Fitting an antibody to an R3H domain

The target is an R3H domain-containing protein from Gongylonema pulchrum, possibly just one domain of it: MHKNAKDRHMLLQLEEHMIKLVKDPERNSQKFPAMSSYNRMLVHRVAAFFGLDHNVDQNGTAVVVNKTSHTRLFWTCL

The starting binder is an antibody Fv: VH: EVQLVESGGGLVQPGGSLRLSCAASGLTISNNHMSWVRQAPGKGLEWVSVFSKSGITANADSVKGRFTISRDNSKNTLYLQMNSLRAEDTAVYYCARQEVLYGFDVWGQGTTVTVSS VL: DIQMTQSPSSLSASVGDRVTITCRASQSIYSYLNWYQQKPGKAPKLLIYAISFLESGVPSRFSGSGSGTDFTLTISSLQPEDFAIYYCQEVYNQRNKITFGPGTKVDIK

A model of the two together, with the target as the first chain:
Amino acid sequence: MHKNAKDRHMLLQLEEHMIKLVKDPERNSQKFPAMSSYNRMLVHRVAAFFGLDHNVDQNGTAVVVNKTSHTRLFWTCL
Amino acid sequence: EVQLVESGGGLVQPGGSLRLSCAASGLTISNNHMSWVRQAPGKGLEWVSVFSKSGITANADSVKGRFTISRDNSKNTLYLQMNSLRAEDTAVYYCARQEVLYGFDVWGQGTTVTVSS
Amino acid sequence: DIQMTQSPSSLSASVGDRVTITCRASQSIYSYLNWYQQKPGKAPKLLIYAISFLESGVPSRFSGSGSGTDFTLTISSLQPEDFAIYYCQEVYNQRNKITFGPGTKVDIK
């Protein structure tokens, strides 16, 4: 049984969204849909990977990520 | 099942040239970040070159100007053209895919290049 | 350019021991750090990516931690099959480069 197949797919989608955010000069933040605490943990981990700030919204169910002075892309994303 | 199979290694004299191939199955080369990583006998891993899925290439300083990474998408094959070979290029050469958060999660078995007079 | 060091260069331990391997970067690489296991005569195997994410199929006795310049791979209870060389790798991608650490050899007593 492939116990991490859903997590892998989710992580790849999150990576793609973070890259699009970082590359977009018109946007400084991205709000993700409301999701489980486990999936919010995945968002927090991927956001940290790109040097993005990551906080939950007022309701505590969605993660908002924001560009910072530490936000970076990898060479393979350019 | 995802596989990478390297070939084209062999014995070559200093100053010579060799082309390595990496045939992929279960993944599409053009949809992935693909690298060559080498390991000299008894030594550690050294990244050599990358062909990103966006089409960007880069080489380690130790091989810049001598090695060229390329791909043939119709054959689903990655290449490393090695020119002006030196004794220090002697190594096992691995083909590897980089995916989630830039981990090399798929590796080939390696092909051995020996550069000696 | 980023230099990576690993400590120790080699170690011997008994089955069941807690083993800790350290990786250090010459400048901050934030969380862009991976770990690999390589057994004799085999290609490397990804264990951990982005400091602490366990690759699929990797036993839970492996864990990663750290940040910035100092990173740790921990094997909570060493098993006979853990005889290998362990490499850290930065993917910070400064000037389009990737650097592996020199490796840590783990021998089982």
């Amino acid at each position: 049984m492939h116990k991490n197949a859903k997590d892998r797919h989710m992580l790849l989608q999150l990576e793609e969204h973070m890259i699009k955010l970082v590359k977009d000069p018109e946007r400084n933040s991205q709000k993700f849909p409301a999701m489980s605490s486990y999936n919010r943990m995945l968002v927090h981990r991927v956001a940290a990977f790109f040097g993005l700030d990551h906080n939950v919204d007022q309701n505590g169910t969605a993660v908002v990520v924001n560009k910072t002075s530490h936000t970076r892309l990898f060479w393979t994303c350019l | 099942e995802v596989q990478l199979v390297e070939s084209g290694g062999g014995l070559v004299q200093p100053g010579g040239s060799l082309r390595l191939s990496c045939a992929a199955s279960g993944l599409t080369i053009s949809n992935n970040h693909m690298s060559w990583v080498r390991q000299a006998p008894g030594k550690g891993l050294e990244w050599v070159s990358v062909f990103s899925k966006s089409g960007i290439t880069a080489n380690a300083d130790s091989v810049k100007g001598r090695f060229t990474i390329s791909r043939d998408n119709s054959k689903n094959t990655l290449y490393l053209q090695m020119n002006s070979l030196r004794a220090e290029d002697t190594a096992v050469y691995y083909c590897a895919r980089q995916e989630v958060l830039y981990g090399f999660d798929v590796w080939g078995q390696g092909t051995t290049v020996t550069v000696s007079s | 350019d980023i230099q990576m060091t690993q400590s120790p260069s080699s170690l011997s331990a008994s089955v069941g021991d807690r083993v800790t391997i350290t990786c250090r970067a010459s400048q901050s690489i934030y969380s862009y750090l991976n770990w690999y296991q390589q057994k004799p005569g085999k290609a490397p195997k990804l264990l951990i990516y982005a400091i602490s994410f366990l690759e699929s199929g990797v036993p839970s006795r492996f864990s990663g931690s750290g940040s910035g310049t100092d990173f740790t791979l921990t094997i909570s209870s060493l098993q006979p099959e853990d005889f290998a060389i362990y490499y850290c790798q930065e993917v910070y991608n400064q000037r389009n480069k990737i650097t592996f650490g020199p490796g840590t050899k783990v021998d089982i007593k």

The site spans helical residues, including Arg8, Leu11, Arg45, Phe49 and Trp75, and loop residues such as His70 and Phe74. Target residues carry no prefix, while H: and L: mark the antibody's heavy and light chains, each numbered sequentially. Every candidate is compared with the template, the best design so far. All structures and outcomes are computed, with no experimental confirmation.

Problem: In which direction does H:S54R + H:Y102M + L:Y92R push predicted binding?

Solution: Upward, and this becomes the template. H:Arg54 reaches Cys77 and Leu78, which serine could hardly do, despite the like charge of nearby Lys23. H:Met102 keeps tyrosine's Phe74 contact but trades Phe49 and Cys77 for Thr76. L:Arg92 gives up a hydrogen bond to Arg72. The longer reach at H:54 may help, though the replacements cannot be credited separately.

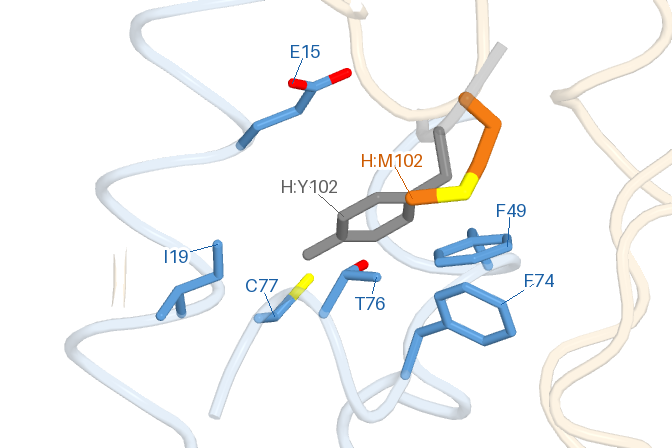
H:Y102M near Phe49, Phe74 and Thr76, with the old side chain gray, the new one orange and target residues blue. Each close-up shows one of several predicted models, with close polar atoms joined by dashes; only those that persist from model to model count as bonds in the text.

Problem: Is L:I51L + L:F53D + L:L54V a predicted upgrade over the template?

Solution: No, it's a steep downgrade, with no reliable binding arrangement emerging. L:Phe53 lies against Asp7, Leu11, Met41 and Leu42 in the template. An aspartate would plausibly suit neither that greasy patch nor its acidic edge.

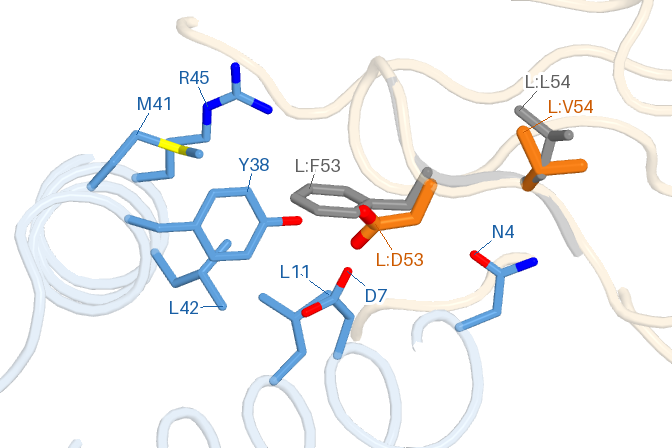
L:F53D + L:L54V near Asn4, Asp7, Leu11 and Leu42, with the variant overlaid on the earlier pose.

Problem: What does L:V91T do to predicted affinity?

Solution: Lowers it. Valine touches both Phe49 and Phe74, whereas threonine keeps only Phe74. The two side chains are similar in shape, so the likely cost is swapping a methyl for a hydroxyl beside aromatic rings.

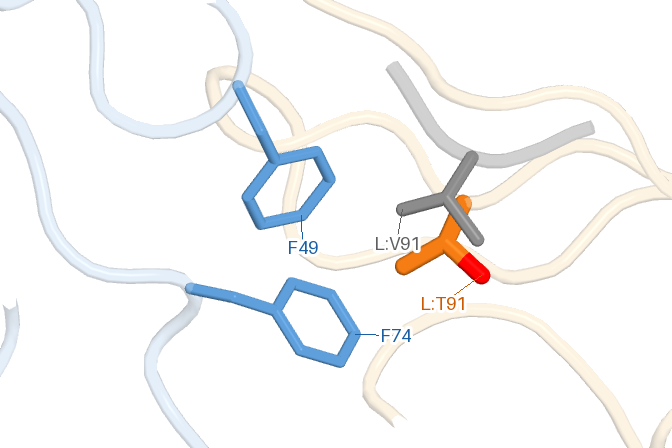
L:V91T beside Phe49 and Phe74.

Problem: True or false: H:H33N + L:S52T is predicted to outperform the template.

Solution: True, and both replacements carry forward. H:Asn33 largely withdraws from Thr76, while L:Thr52 preserves serine's hydrogen bond to Arg45. Elsewhere, H:Met102 picks up Phe49 and L:Gln94 bonds to the His70 backbone, so the benefit may be indirect.

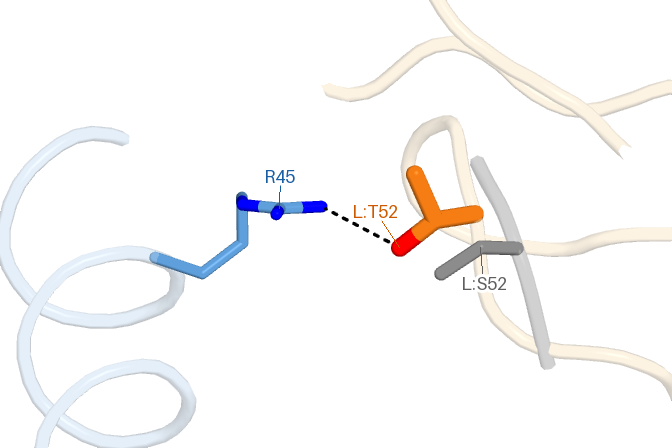
L:S52T beside Arg45.

Problem: What is the expected effect of L:Y32I + L:L33V + L:F53L?

Solution: It is expected to enhance binding, and becomes the template. L:Ile32 stays on Phe49 but loses tyrosine's hydrogen bond to Glu15, and L:33 remains out of steady contact. L:Leu53 keeps Leu11 and Leu42, exchanging Met41 and Arg45 for Asp7, while the L:Leu54 backbone bonds to Asn4. Smaller hydrophobic side chains may let these loops settle better.

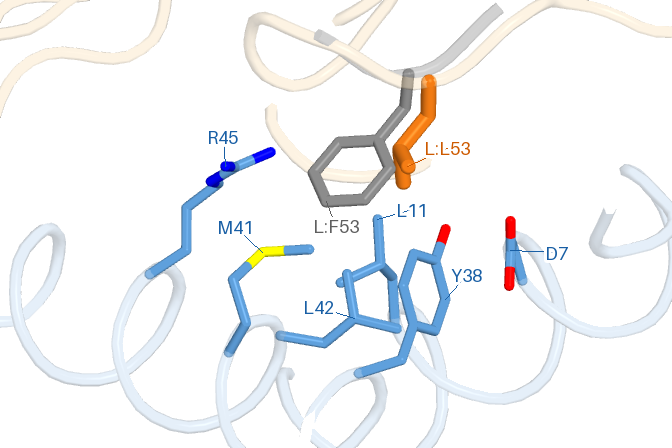
L:F53L among Asp7, Leu11, Met41, Leu42 and Arg45.

Problem: Does H:I56V + L:Y30G + L:K97L make the modelled association less stable?

Solution: No, stability is about the same, and the template stays. Glycine gives up L:Tyr30's contacts with Gly51 and His70, H:Val56 sits more snugly against Trp75 and Leu78, and L:97 still only grazes Phe74. Loss and gain may cancel.

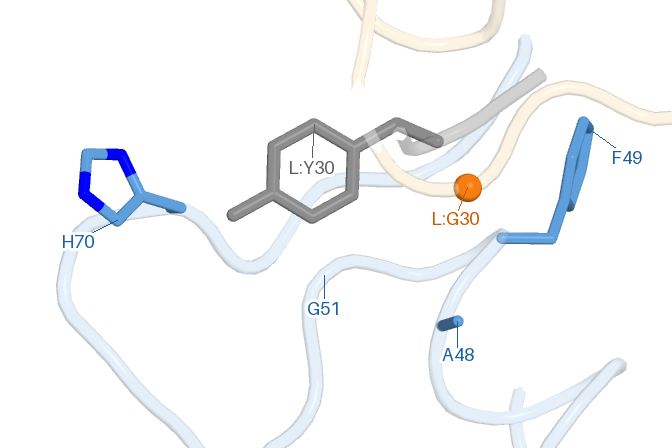
L:Y30G near Ala48, Phe49, Gly51 and His70.

Problem: Which way does L:I51L + L:R92K + L:K97I move predicted binding?

Solution: Nowhere; it stays put, as does the template. Leucine rests on Arg45 just as isoleucine does, and L:92 and L:97 merely brush Phe74 before and after. These positions appear to have some latitude.

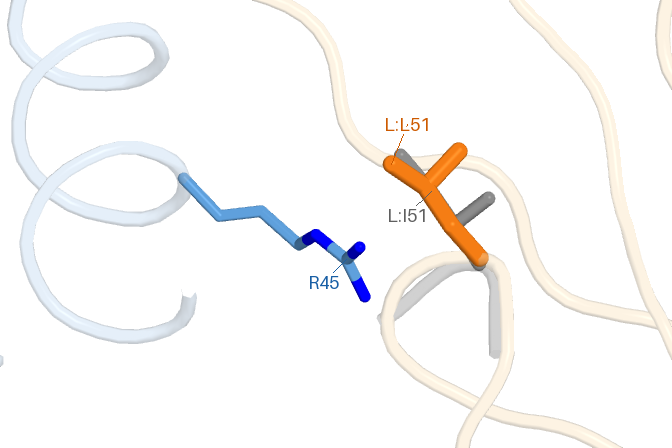
L:I51L beside Arg45.

Problem: Is L:T52S + L:L53F a predicted upgrade for binding?

Solution: No, it's a large downgrade. Both positions return to their starting residues. Serine still bonds to Arg45, and phenylalanine trades Asp7 for Met41 and Arg45. The contacts don't explain so large a drop, although the ring may fit poorly in this template.

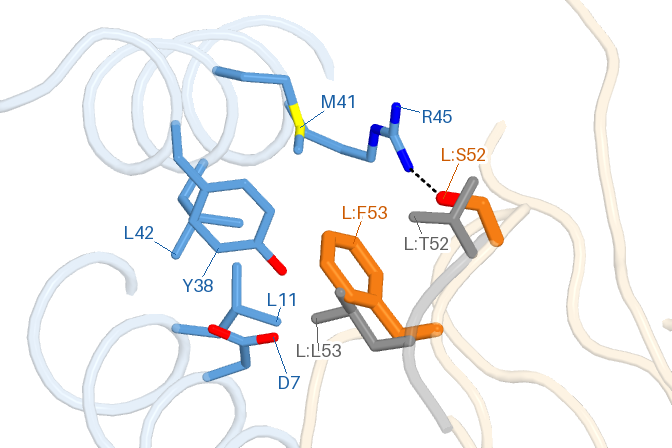
L:T52S + L:L53F near Asp7, Leu11, Leu42 and Arg45.

Problem: What does H:R54S + L:L53F + L:N93A do to predicted affinity?

Solution: Lowers it. In this template H:Arg54 forms a salt bridge with Glu16 and bonds to the Cys77 backbone, and serine does neither. L:Phe53 exchanges Leu11 for Arg45. L:Ala93 loses asparagine's hydrogen bonds to the Arg72 and Phe74 backbone, holding Phe49 by a bond between backbones. Any of these could contribute.

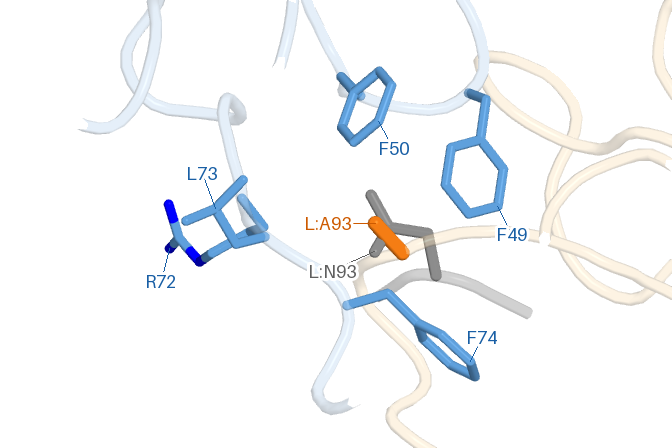
L:N93A beside Phe49, Arg72 and Phe74.

Problem: True or false: H:I56V + L:L53F + L:V91I is predicted to outperform the template.

Solution: False, it would underperform. H:Val56 again meets Trp75 and Leu78, and L:Ile91 retains Phe49 and Phe74. L:Phe53 leaves Asp7 and Leu11 for Tyr38, Met41 and Arg45. Its recurrence in weaker candidates makes it a suspect, though it is never tested alone.

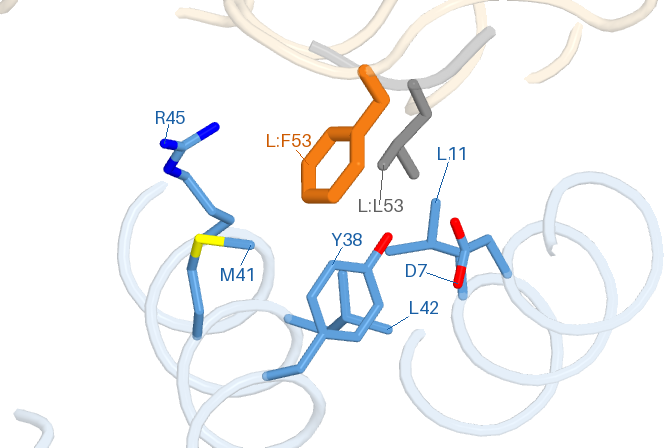
L:L53F among Asp7, Leu11, Tyr38, Met41 and Arg45.

Problem: What effect should we expect from H:R54W + L:Y30E + L:Y49R?

Solution: It is expected to diminish binding sharply. H:Trp54 touches Ile19, Thr76 and Cys77 but lacks arginine's polar bonds, and L:Glu30 slips off Gly51 and His70. L:Tyr49 bonds to the Arg8 backbone and covers Leu11, whereas arginine makes no lasting contact, perhaps repelled by Arg8. L:Asn96 also loses its hydrogen bonds to Trp75.

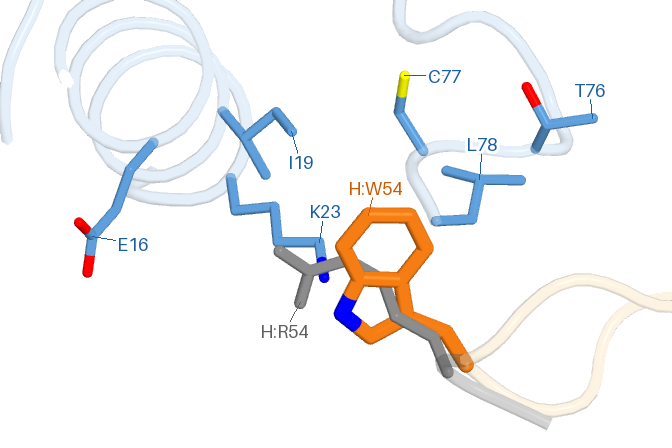
H:R54W near Glu16, Ile19, Lys23 and Cys77.

Problem: Does H:E99I make the modelled association less stable?

Solution: No, it becomes more stable, and this is the new template. Glutamate makes a salt bridge with Arg8 and lies against Leu12, while isoleucine only skims those residues and Glu15. H:Ile56 gains Leu78, but the contacts offer little explanation. Removing a negative charge near Glu15, or one costly to shield from water, may outweigh the lost bridge.

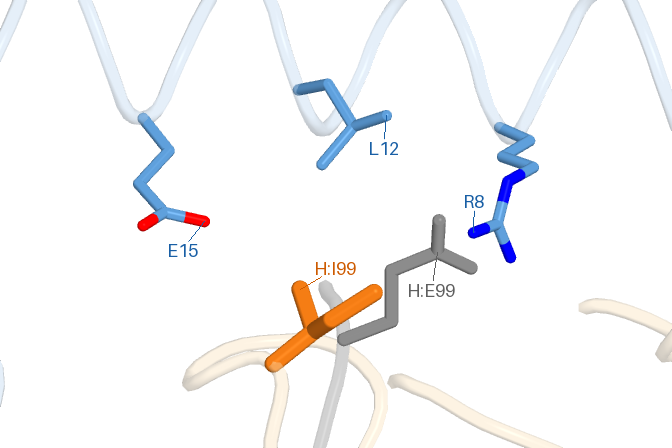
H:E99I near Arg8, Leu12 and Glu15.

Problem: In which direction does H:S52T + H:D105N + L:E55T push predicted binding?

Solution: Downward. H:Thr52 touches Thr76 as serine does, and L:55 stays peripheral. Neutral H:Asn105 loses aspartate's salt bridge to Arg8. With H:Glu99 already gone, removing these acids may leave Arg8 uncompensated near H:Arg97.

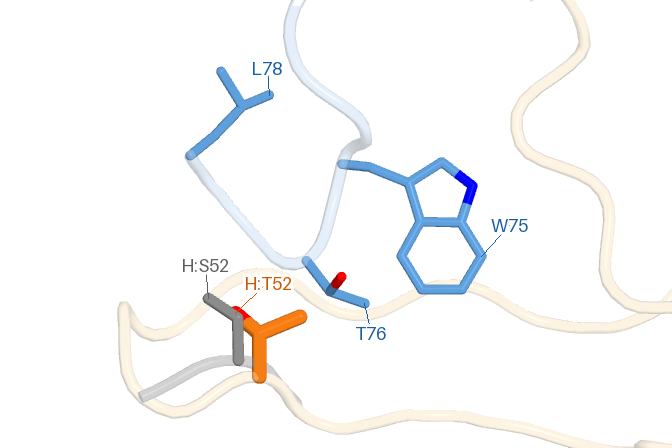
H:S52T near Trp75, Thr76 and Leu78.

Problem: Is H:G103S + L:N96G a predicted upgrade over the template?

Solution: No, it's a major downgrade. L:Asn96 lies against Trp75 and bonds to its backbone, while glycine scarcely reaches it. H:103 has no steady contact either way, yet H:Val100 leaves Phe49 and Phe74. Both a lost anchor and a reshaped heavy-chain loop are plausible causes.

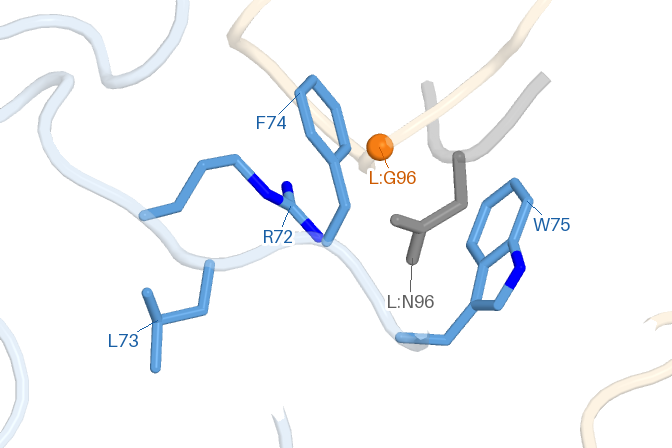
L:N96G beside Phe74 and Trp75.

Problem: What does L:T52R + L:L54K + L:N96L do to predicted affinity?

Solution: Lowers it greatly. L:Arg52 replaces a hydrogen bond to Arg45 with a confrontation of positive charges, and L:54 still only brushes Asn4. L:Leu96 touches Trp75 but has no amide to bond with its backbone, hinting that packing alone is insufficient there.

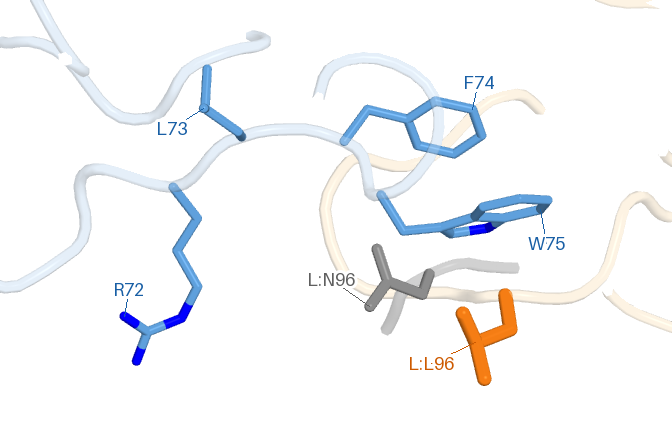
L:N96L beside Phe74 and Trp75.

Problem: True or false: H:R54I + L:N96E + L:I98K is predicted to outperform the template.

Solution: False, it would underperform badly, and the binder shifts position. H:Ile54 meets Ile19 and Leu73 instead of Cys77 and Leu78, L:Glu96 loses Trp75, and L:Lys98 moves from Phe74 to Leu78. New bonds to Glu15 apparently cannot compensate for introducing charges by the aromatic patch.

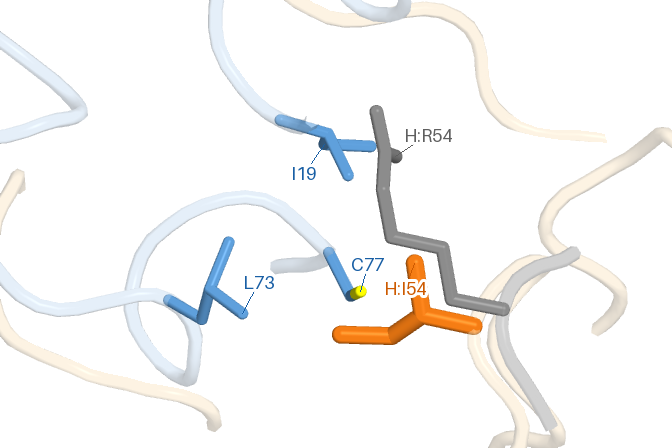
H:R54I near Ile19, Leu73 and Cys77, with the old binder overlaid on the new pose.

The best design is the template established by H:E99I. It has a confidently modelled interface and far better predicted binding than the start, and carries H:H33N + H:S54R + H:E99I + H:Y102M + L:Y32I + L:L33V + L:S52T + L:F53L + L:Y92R.

Its sequence is: VH: EVQLVESGGGLVQPGGSLRLSCAASGLTISNNNMSWVRQAPGKGLEWVSVFSKRGITANADSVKGRFTISRDNSKNTLYLQMNSLRAEDTAVYYCARQIVLMGFDVWGQGTTVTVSS VL: DIQMTQSPSSLSASVGDRVTITCRASQSIYSIVNWYQQKPGKAPKLLIYAITLLESGVPSRFSGSGSGTDFTLTISSLQPEDFAIYYCQEVRNQRNKITFGPGTKVDIK

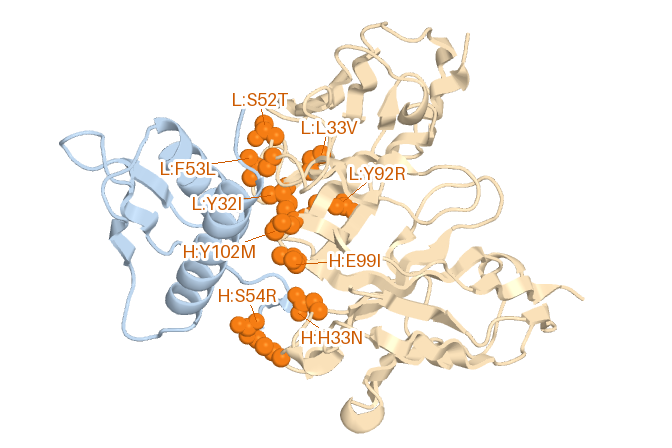
The final complex, with the target pale blue, the binder pale orange and side chains that differ from the start as orange spheres.

For this target, the predictions favor hydrophobic cover over Phe49 and Phe74, supplied by H:Val100, H:Leu101, L:Ile32, L:Val91 and L:Ile98. On the Leu11 and Leu42 patch they favor leucine at L:53, with L:Tyr49 alongside. Polar groups have specific jobs: asparagines at L:93 and L:96 bond to exposed target backbone, L:Thr52 bonds to Arg45, and H:Asp105 pairs with Arg8. A long arginine at H:54 reaches Cys77 and Leu78. Most of these preferences are inferred from grouped replacements, while valine over threonine at L:91 and isoleucine over glutamate at H:99 are isolated.

The predictions argue against charges on the hydrophobic patches, arginines facing Arg8 or Arg45 from L:49 or L:52, restoring the ring at L:53, and giving up the amide at L:96. They also caution against keeping every salt bridge, since the design fares better without the one at H:99.